Target, an antibiotic biosynthesis monooxygenase from Actinomycetes (possibly one domain of it): MIVRMWEATIAPGRYDEAVEWVRRDLVKRALFTAGCMAAEILVHEGSPASVVLLTRWDVAPVFAEGPPDGMFVRARAQHLQTLRPDIA

Starting binder, a nanobody, with residues numbered straight along the chain: QVQLQESGGGLVQAGGSLRLSCTYSGQIYSNDVMGWFRQAPGKERETVATIGASPDTTQYADAVKGRFTISRDNAKDTVYLEMNSLKPEDTAVYYCASTDYRGGGIAKLNWGQGTQVTVSS

In silico complex, binder last:
Amino acid sequence: MIVRMWEATIAPGRYDEAVEWVRRDLVKRALFTAGCMAAEILVHEGSPASVVLLTRWDVAPVFAEGPPDGMFVRARAQHLQTLRPDIA
Amino acid sequence: QVQLQESGGGLVQAGGSLRLSCTYSGQIYSNDVMGWFRQAPGKERETVATIGASPDTTQYADAVKGRFTISRDNAKDTVYLEMNSLKPEDTAVYYCASTDYRGGGIAKLNWGQGTQVTVSS
Repeated sequence: MIVRMWEATIAPGRYDEAVEWVRRDLVKRALFTAGCMAAEILVHEGSPASVVLLTRWDVAPVFAEGPPDGMFVRARAQHLQTLRPDIA
Repeated sequence: QVQLQESGGGLVQAGGSLRLSCTYSGQIYSNDVMGWFRQAPGKERETVATIGASPDTTQYADAVKGRFTISRDNAKDTVYLEMNSLKPEDTAVYYCASTDYRGGGIAKLNWGQGTQVTVSS
């Protein structure tokens, strides 16, 4: 299980537009990419605002978020391995 | 919970046609997206076609454009894949899937068990 964490800082004044793009366009494209199992959106409504998309994959993802120009001031992705807790 | 059942697969000659059906049970919301996927032996599963509900949109993989048509009949809780001008390279197990947003902010796909399509040359 691989988790792709895409995190992005939202351009000033574009919070609602950016969140809507993530909720509708980006999540759909991720879920319908081969190997994608799930998607979760996390937001921080601050100054600056930010969004994180977590996607879960059963194979190494071949996927690019492709944000619209100017919607985000920075973005990055990384792949994480899951670690099960050891709770008795 | 949503359950999906594919039917309509089989053996067909190249140039022939098949219609796949995917009947779903459980609650499907109007904004859920449904789709057809396929996996040939030794290959990765790939998207064939998707159909949305709001806005109602369809999308197709380049390899099937003009030959396959996805459609949805909400009165019958069924999604169809009309496959025409079939080629041997269309041979695969075909899966139906739907989006599921009910997991506390986690979106995922619900999958059917698949139906085999074999196109003979």

Every complex here is a computer model, and every binding outcome is a prediction drawn from those models, not a measurement.

## Candidate 1: Val33Thr + Gly35Ser

Q: What verdict would you give Val33Thr + Gly35Ser, two edits in the first binding loop (CDR1) of the starting nanobody, for predicted binding to the target?

A: Unfavourable; predicted binding goes down, and the starting nanobody remains the best design so far. Both edits add a hydroxyl group: threonine replaces the greasy valine, and serine replaces glycine, which has no side chain. Neither the starting complex nor this one is modelled with enough certainty to say what these residues touch. The contacts therefore can't explain the drop, and because the edits come together, neither can be blamed alone.

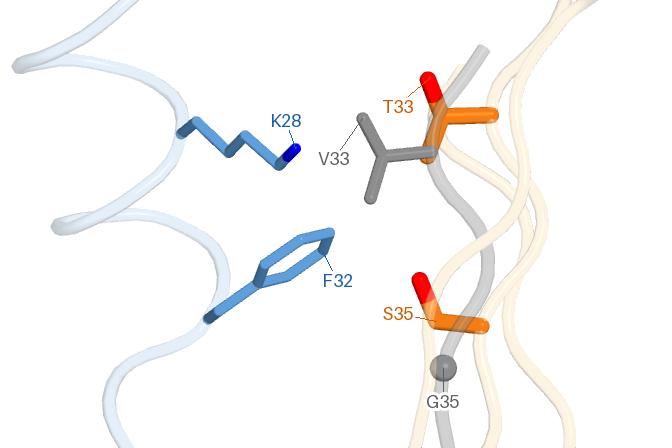
Close-up of Val33Thr + Gly35Ser, with the old side chains in gray, the new ones in orange and target residues Lys28 and Phe32 in blue. These views use one predicted model apiece and draw its polar contacts as dashes; some don't hold up in repeat predictions, and the text doesn't count them.

## Candidate 2: Gly35Met + Ile106Trp

Q: Does Gly35Met + Ile106Trp, one edit in CDR1 and one in the third binding loop (CDR3), cost us anything in predicted binding to the target?

A: Yes, some binding is predicted to be lost, so the starting nanobody is kept. Both edits add bulk: methionine puts a long, flexible side chain where glycine had none, and tryptophan swaps a medium-sized greasy side chain for a large aromatic one. The modelled pose is again too uncertain to assign contacts before or after. Extra nonpolar surface is evidently no guarantee of a better prediction, but which of the two edits does the harm is unknown.

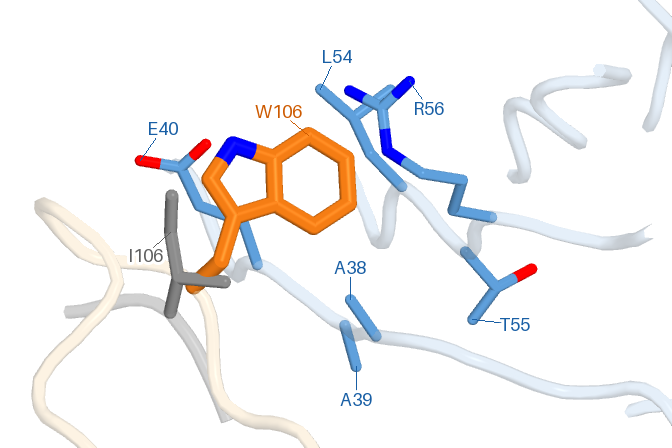
Close-up of Ile106Trp, with target residues Ala38, Ala39, Glu40, Leu54, Thr55 and Arg56.

## Candidate 3: Ile106Arg

Q: Is the Ile106Arg variant predicted to be a stronger binder than the best design so far, which is still the starting nanobody?

A: No, it is predicted to be weaker, and it is not carried forward. In CDR3, a nonpolar side chain gives way to a longer one with a positive charge. That is a drastic change of character, and its effect should depend on which target charges lie nearby. With no trustworthy placement of the nanobody, before or after the edit, the model can't tell us which those are, so the cause stays open.

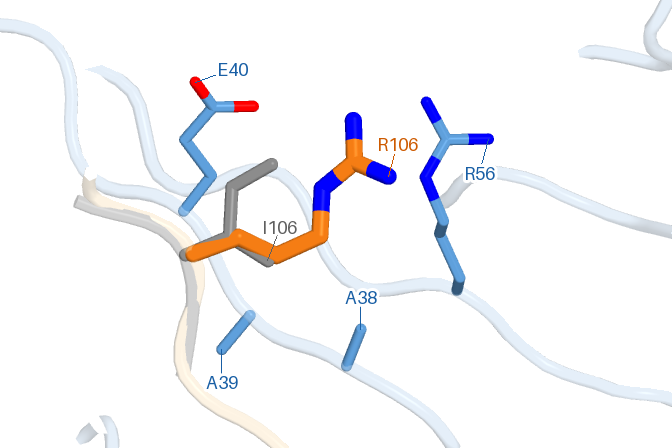
Close-up of Ile106Arg, with target residues Ala38, Ala39, Glu40 and Arg56.

## Candidate 4: Ala107Gly

Q: Could you be kind and say whether, after Ala107Gly in CDR3, the starting nanobody is predicted to attach to the target better than before?

A: No, it is predicted to attach less well, and the starting nanobody stays in place. The edit removes only a methyl group, leaving position 107 with no side chain at all. Glycine also makes a loop more flexible, which may be part of the cost. That is an inference from general chemistry, since neither complex is modelled firmly enough to show contacts here.

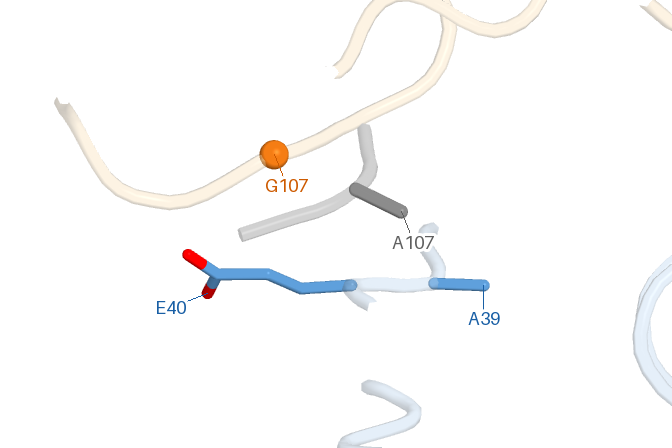
Close-up of Ala107Gly, with the old binder laid onto the new pose and target residues Ala39 and Glu40 shown.

## Candidate 5: Gly52Tyr + Ala107Tyr

Q: Assess whether the Gly52Tyr + Ala107Tyr variant, with one edit in the second binding loop (CDR2) and one in CDR3, is likely to gain or lose affinity for the target.

A: It is likely to gain affinity, by prediction, and it becomes the best design so far. Contacts can now be read at both positions, where the starting complex offered none. Tyr107 packs against the target's Val27, Leu31 and Ile41, and its backbone hydrogen-bonds with the backbone of the target's Ala39. Tyr52 makes only light contact with the target's Lys28 and Arg29. A plausible reason for the gain is that a large aromatic ring at 107 covers nonpolar target surface that alanine is too small to cover. Still, the edits arrive together, so the credit can't be divided.

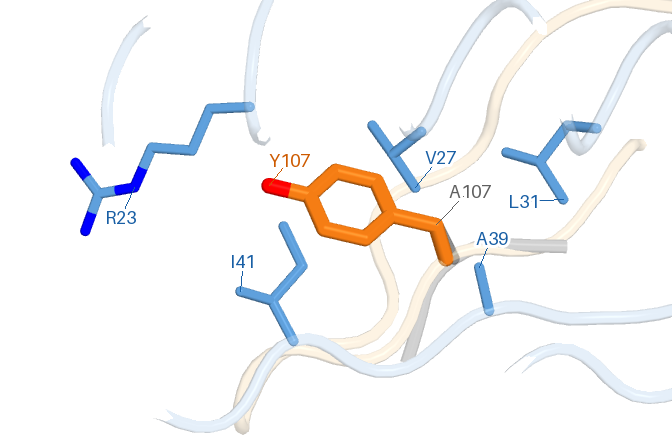
Close-up of Ala107Tyr, with target residues Arg23, Val27, Leu31, Ala39 and Ile41.

## Candidate 6: Met34Leu

Q: What verdict would you give Met34Leu, a CDR1 edit to the best design so far, for predicted binding to the target?

A: Strongly unfavourable; predicted binding falls a long way, and the design with Tyr52 and Tyr107 is kept. Met34 has only a slight contact with the target's Phe32. With leucine there, the model no longer places the nanobody with confidence, so no replacement contact can be named. Both side chains are nonpolar and similar in size, so such a large fall is surprising. The light contact with Phe32 doesn't account for it.

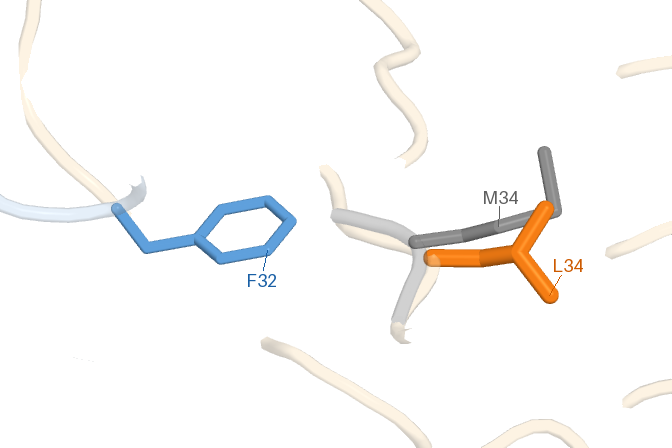
Close-up of Met34Leu, with target residue Phe32.

## Candidate 7: Lys108Ile

Q: Does Lys108Ile, in CDR3 of the best design so far, cost us anything in predicted binding to the target?

A: Yes, a great deal of binding is predicted to be lost, and the edit is dropped. Before it, Lys108 lies against the target's Ala38. Afterwards the pose is no longer reliable, and that contact can't be traced. Isoleucine is nonpolar and might look like a natural partner for alanine, but it is shorter than lysine and has no charge. The loss of reach or of charge may matter here, though the contacts don't say which.

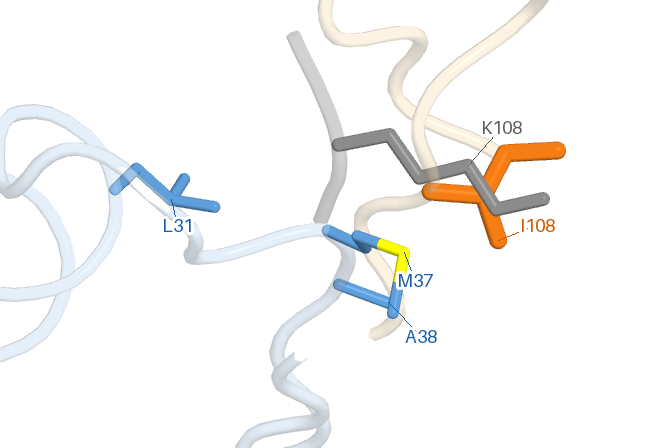
Close-up of Lys108Ile, with target residues Leu31, Met37 and Ala38.

## Candidate 8: Arg102Ser

Q: Is the Arg102Ser variant, edited in CDR3, predicted to be a stronger binder than the best design so far?

A: Yes, much stronger by prediction, and it becomes the new best. Oddly, neither Arg102 nor Ser102 has a lasting contact with the target. The changes appear elsewhere: the nanobody's Asp32 now forms a salt bridge with the target's Lys28. Against that, the Asn31 backbone hydrogen bond to Lys28, the backbone hydrogen bond between Gly105 and the target's Ile41, and the packing of Tyr107 on Val27 all disappear. One possible reason is that removing a positive charge suits a target surface that carries Lys28 and Arg29, but the contacts don't prove it.

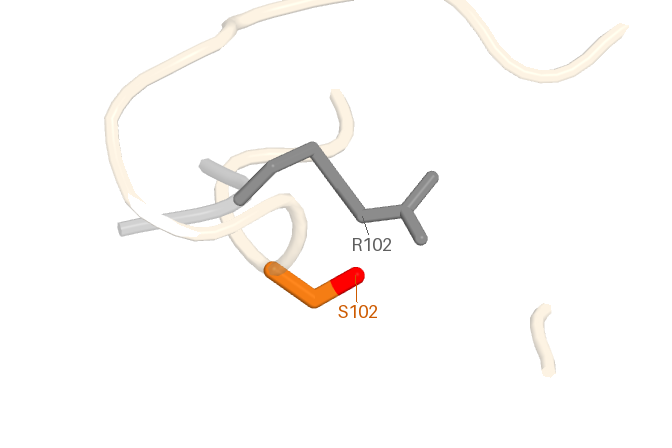
Close-up of Arg102Ser, where no target residue is close enough to be drawn.

## Candidate 9: Lys108Ile

Q: Could you be kind and say whether, after Lys108Ile, the nanobody is predicted to attach to the target better than before, now that the best design so far carries Ser102?

A: No, it is predicted to attach far less well, and Lys108 stays. This is the same edit as in candidate 7, tried on an improved background, and the result repeats. Lys108 again packs against the target's Ala38, and with isoleucine the pose again becomes uncertain. The new background doesn't rescue the edit, which strengthens the inference that a nonpolar, branched side chain is a poor stand-in for lysine here.

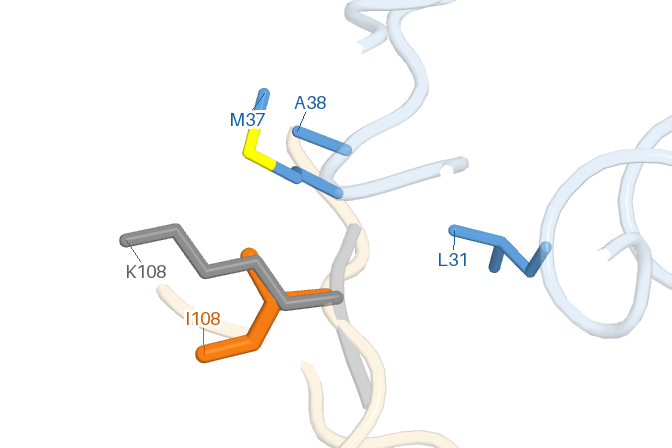
Close-up of Lys108Ile on the Ser102 background, with target residues Leu31, Met37 and Ala38.

## Candidate 10: Ile106Val

Q: Assess whether the Ile106Val variant, a small trim in CDR3 of the best design so far, is likely to gain or lose affinity for the target.

A: Likely neither; affinity is predicted to hold, and the best design so far keeps Ile106. Isoleucine rests against the target's Glu40, and valine does the same. The two side chains share shape and character and differ by one carbon, so the unchanged contact fits the unchanged prediction.

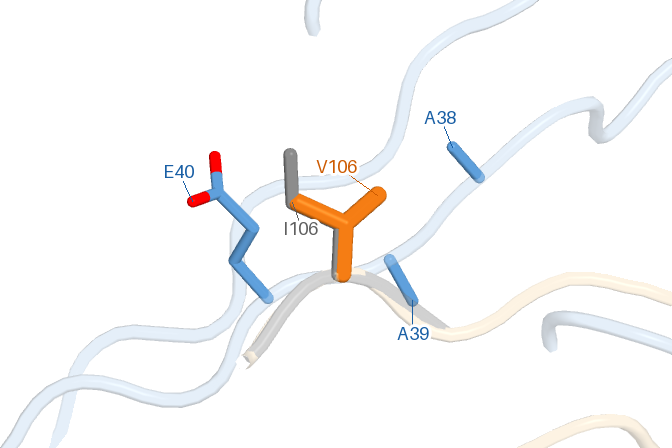
Close-up of Ile106Val, with target residues Ala38, Ala39 and Glu40.

## Candidate 11: Met34Thr

Q: What verdict would you give Met34Thr, in CDR1 of the best design so far, for predicted binding to the target?

A: Strongly unfavourable; predicted binding drops sharply, and Met34 is retained. Threonine is shorter and more polar than methionine. The slight contact with the target's Phe32 can no longer be read, because the model loses confidence in the pose. Polarity alone is not a sufficient reason, since nonpolar leucine failed here too, on an earlier background. What the two failures share is the loss of methionine, and the contacts don't show why it matters so much.

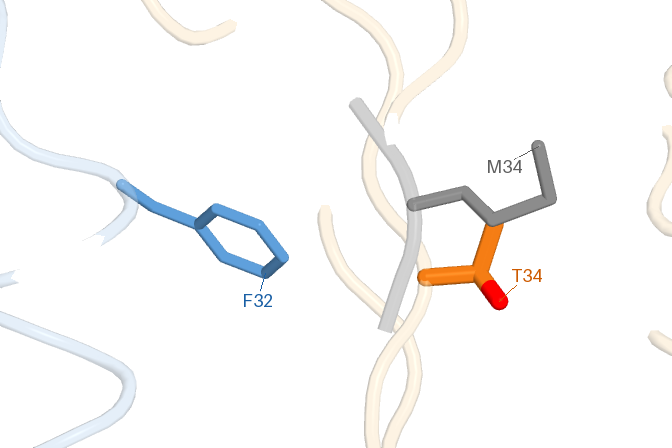
Close-up of Met34Thr, with target residue Phe32.

## Candidate 12: Ser54Trp + Leu109Met

Q: Does Ser54Trp + Leu109Met, one edit in CDR2 and one in CDR3, cost the best design so far anything in predicted binding to the target?

A: Yes, a large loss of binding is predicted, and neither edit is kept. Ser54 had no lasting contact with the target, whereas Leu109 was packed against the target's Leu31 and Phe32. After the edits no contact can be read with confidence at either position. The harm could come from the bulky tryptophan, from disturbing a well-placed leucine, or from both. Nothing here separates them.

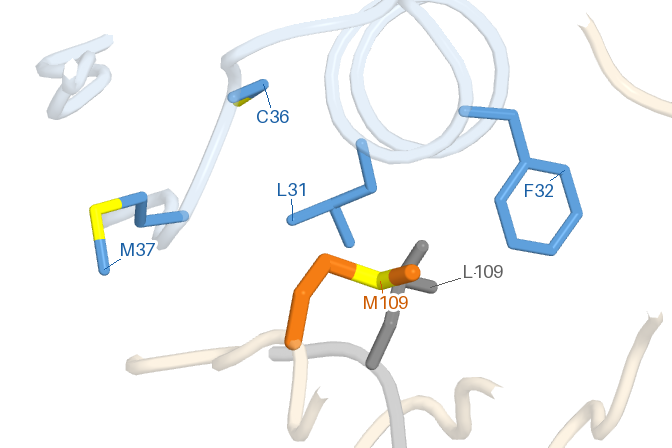
Close-up of Leu109Met, with target residues Leu31, Phe32, Cys36 and Met37.

## Candidate 13: Thr99Pro

Q: Is the Thr99Pro variant, edited in CDR3, predicted to be a stronger binder than the best design so far?

A: Yes, it is predicted to be stronger, and it is carried forward as the new best. Thr99 only grazes the target's Phe32, while Pro99 packs firmly against it. Elsewhere, the nanobody's Tyr52 gains packing on the target's Arg29, and its Phe37 loses packing on Ala34. The likely reason is that proline's nonpolar ring suits the aromatic Phe32 better than threonine, with its polar hydroxyl, does.

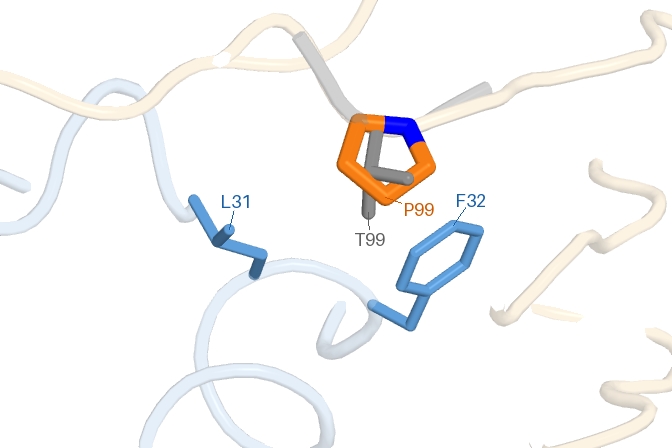
Close-up of Thr99Pro, with target residues Leu31 and Phe32.

## Candidate 14: Ile106Arg

Q: Could you be kind and say whether, after Ile106Arg, the best design so far, now carrying Pro99, is predicted to attach to the target better than before?

A: No, about as before by prediction, so Ile106 stays. This edit lowered the prediction when made on the starting nanobody, but here the contacts can be read. Ile106 packs on the target's Glu40. Arg106 touches Ala38, Glu40 and Arg56 and forms a salt bridge with Glu40, yet it also brings its positive charge close to that of Arg56. The attraction and the repulsion may roughly cancel, which would fit a flat result.

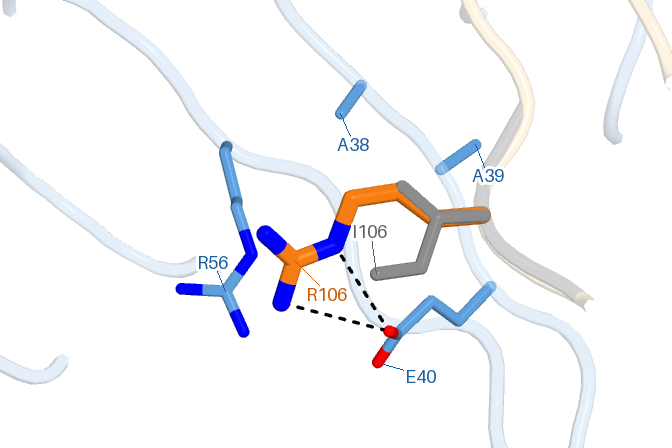
Close-up of Ile106Arg on the Pro99 background, with target residues Ala38, Ala39, Glu40 and Arg56.

## Candidate 15: Val33Ala

Q: Assess whether the Val33Ala variant, trimmed in CDR1 of the best design so far, is likely to gain or lose affinity for the target.

A: Likely neither; affinity is predicted to stay about the same, and Val33 is kept. Valine packs against the target's Lys28 and Phe32, and the smaller alanine still does. The nanobody's Tyr107 also picks up packing on the target's Glu40. Since both residues are small and nonpolar and keep the same partners, it is reasonable that little changes.

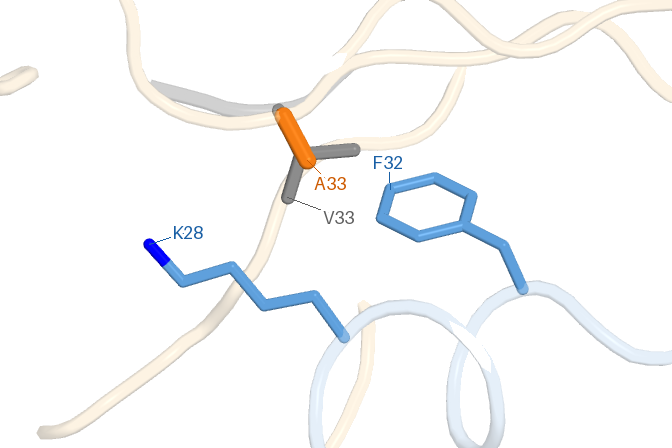
Close-up of Val33Ala, with target residues Lys28 and Phe32.

## Candidate 16: Asp32Glu + Tyr101Leu

Q: What verdict would you give Asp32Glu + Tyr101Leu, in CDR1 and CDR3 of the best design so far, for predicted binding to the target?

A: Unfavourable; predicted binding goes down, and both original residues stay. Glutamate keeps the negative charge and still forms the salt bridge with the target's Lys28. Leu101 keeps the same faint contact with Lys28 that Tyr101 had. What goes missing is elsewhere: the nanobody's Tyr52 no longer packs on Lys28. That loss may contribute, but the pair gives no way to tell which edit causes it.

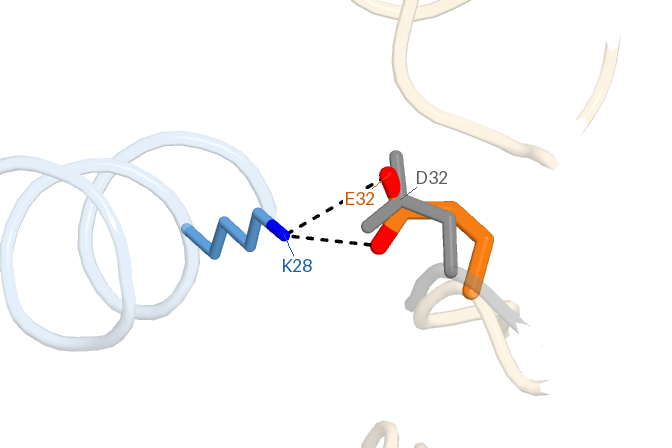
Close-up of Asp32Glu, with target residue Lys28.

## Candidate 17: Gly35Lys + Tyr107Phe

Q: Does Gly35Lys + Tyr107Phe, in CDR1 and CDR3, cost the best design so far anything in predicted binding to the target?

A: Yes, a large loss is predicted, and the pair is rejected. Gly35 lightly touches the target's Phe32. Tyr107 packs on the target's Ile41 and shares a backbone hydrogen bond with Ala39. Once both are edited, the pose is too uncertain to confirm any of these contacts. Lysine adds length and charge where there was no side chain, while phenylalanine only removes tyrosine's hydroxyl. The lysine is the more drastic change, but the pair can't show that it is the culprit.

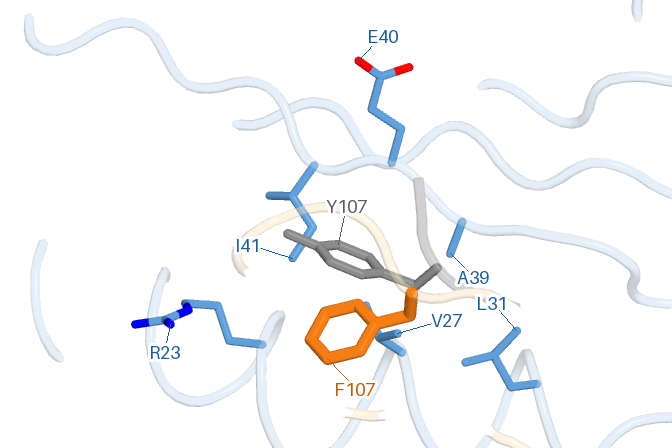
Close-up of Tyr107Phe, with target residues Arg23, Val27, Leu31, Ala39, Glu40 and Ile41.

## Candidate 18: Ala97Ile

Q: Is the Ala97Ile variant, edited in CDR3, predicted to be a stronger binder than the best design so far?

A: No, it is predicted to be much weaker, and Ala97 remains. The contacts alone would suggest the opposite. Ala97 only brushes the target's Phe32, whereas Ile97 packs against it, and the nanobody's Arg45 gains a salt bridge with the target's Asp58. The larger side chain may crowd its surroundings, but the listed contacts don't explain the fall. More contact is not always better.

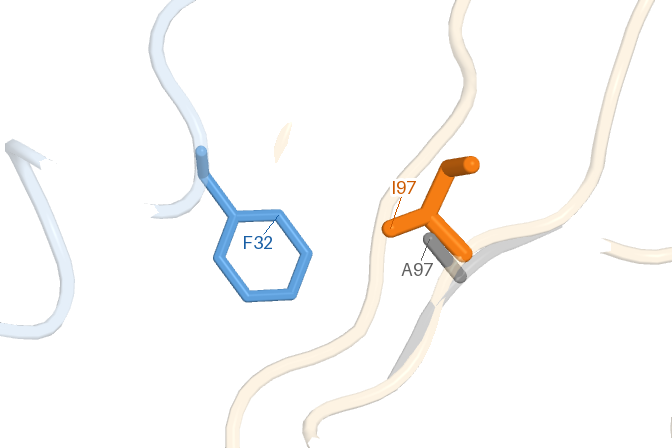
Close-up of Ala97Ile, with target residue Phe32.

## Candidate 19: Pro99Leu

Q: Could you be kind and say whether, after Pro99Leu in CDR3, the best design so far is predicted to attach to the target better than before?

A: No, it is predicted to attach far less well, and Pro99 stays. Pro99 packs on the target's Phe32. Leu99 packs on Lys28 and Leu31 instead, while the nanobody's Tyr107 gains packing on Ala39. Leucine is nonpolar too, so greasiness alone isn't what position 99 needs. The lost contact with Phe32 is the likeliest reason.

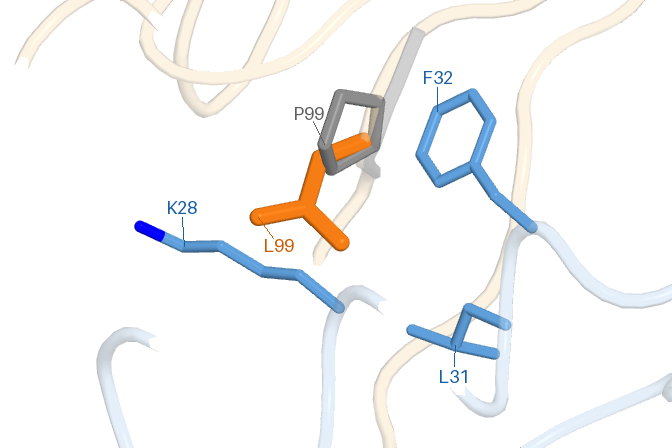
Close-up of Pro99Leu, with target residues Lys28, Leu31 and Phe32.

## The best design overall

The best design overall is the one carrying Gly52Tyr, Ala107Tyr, Arg102Ser and Thr99Pro. It is predicted to bind far better than the starting nanobody, and its modelled interface is confident.

Final nanobody: QVQLQESGGGLVQAGGSLRLSCTYSGQIYSNDVMGWFRQAPGKERETVATIYASPDTTQYADAVKGRFTISRDNAKDTVYLEMNSLKPEDTAVYYCASPDYSGGGIYKLNWGQGTQVTVSS

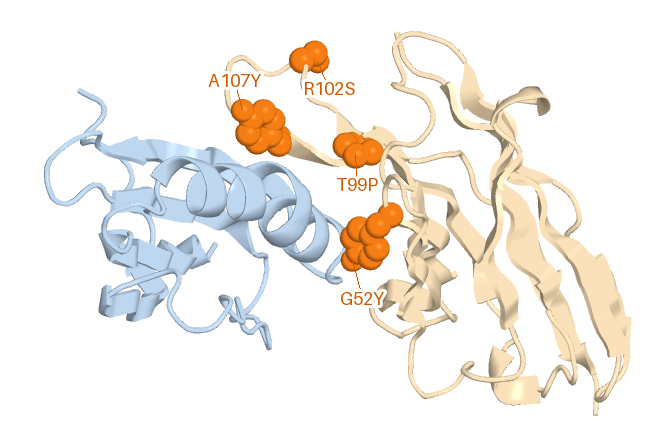
The whole final complex, with the target in pale blue, the binder in pale orange and the side chains that differ from the start as orange spheres.

## What this target wants from a binder

The predictions favor a binder that surrounds the target's Phe32 with snug, mostly nonpolar contacts. In the final model, Val33, Phe37, Thr50, Pro99 and Leu109 all pack on it, and the side chain of Thr47 hydrogen-bonds to the backbone of Phe32 and Ala34. Position 99 favors proline over both threonine and leucine. Position 33 accepts valine or alanine. Position 34 favors methionine, since leucine and threonine both fail badly, for reasons the contacts leave unclear.

Beside Phe32, the target's Lys28 and Arg29 call for a negative charge and an aromatic ring. Asp32 supplies the first through its salt bridge with Lys28, and Tyr52 packs on both residues. Arg102Ser is predicted to help greatly, so a positive charge at 102 is best avoided, although that residue makes no lasting contact itself.

Along the target's strand from Ala38 to Ile41, the predictions favor tyrosine at 107, which packs on Ile41 and pairs with Ala39 through its backbone. Its benefit was seen only together with Tyr52. Lysine at 108 appears important, as isoleucine fails there twice. Position 106, facing Glu40, is more forgiving: isoleucine, valine and arginine come out about equal once the pose is settled.

Finally, the predictions advise against adding bulk for its own sake. Isoleucine at 97 gains contact and still does much worse. Serine, methionine and lysine at 35 each appear in a losing pair, so glycine looks the safer choice there, though no edit tests that position alone. Leucine at 109 also seems worth keeping, with the same doubt, because its only replacement was tried alongside Ser54Trp.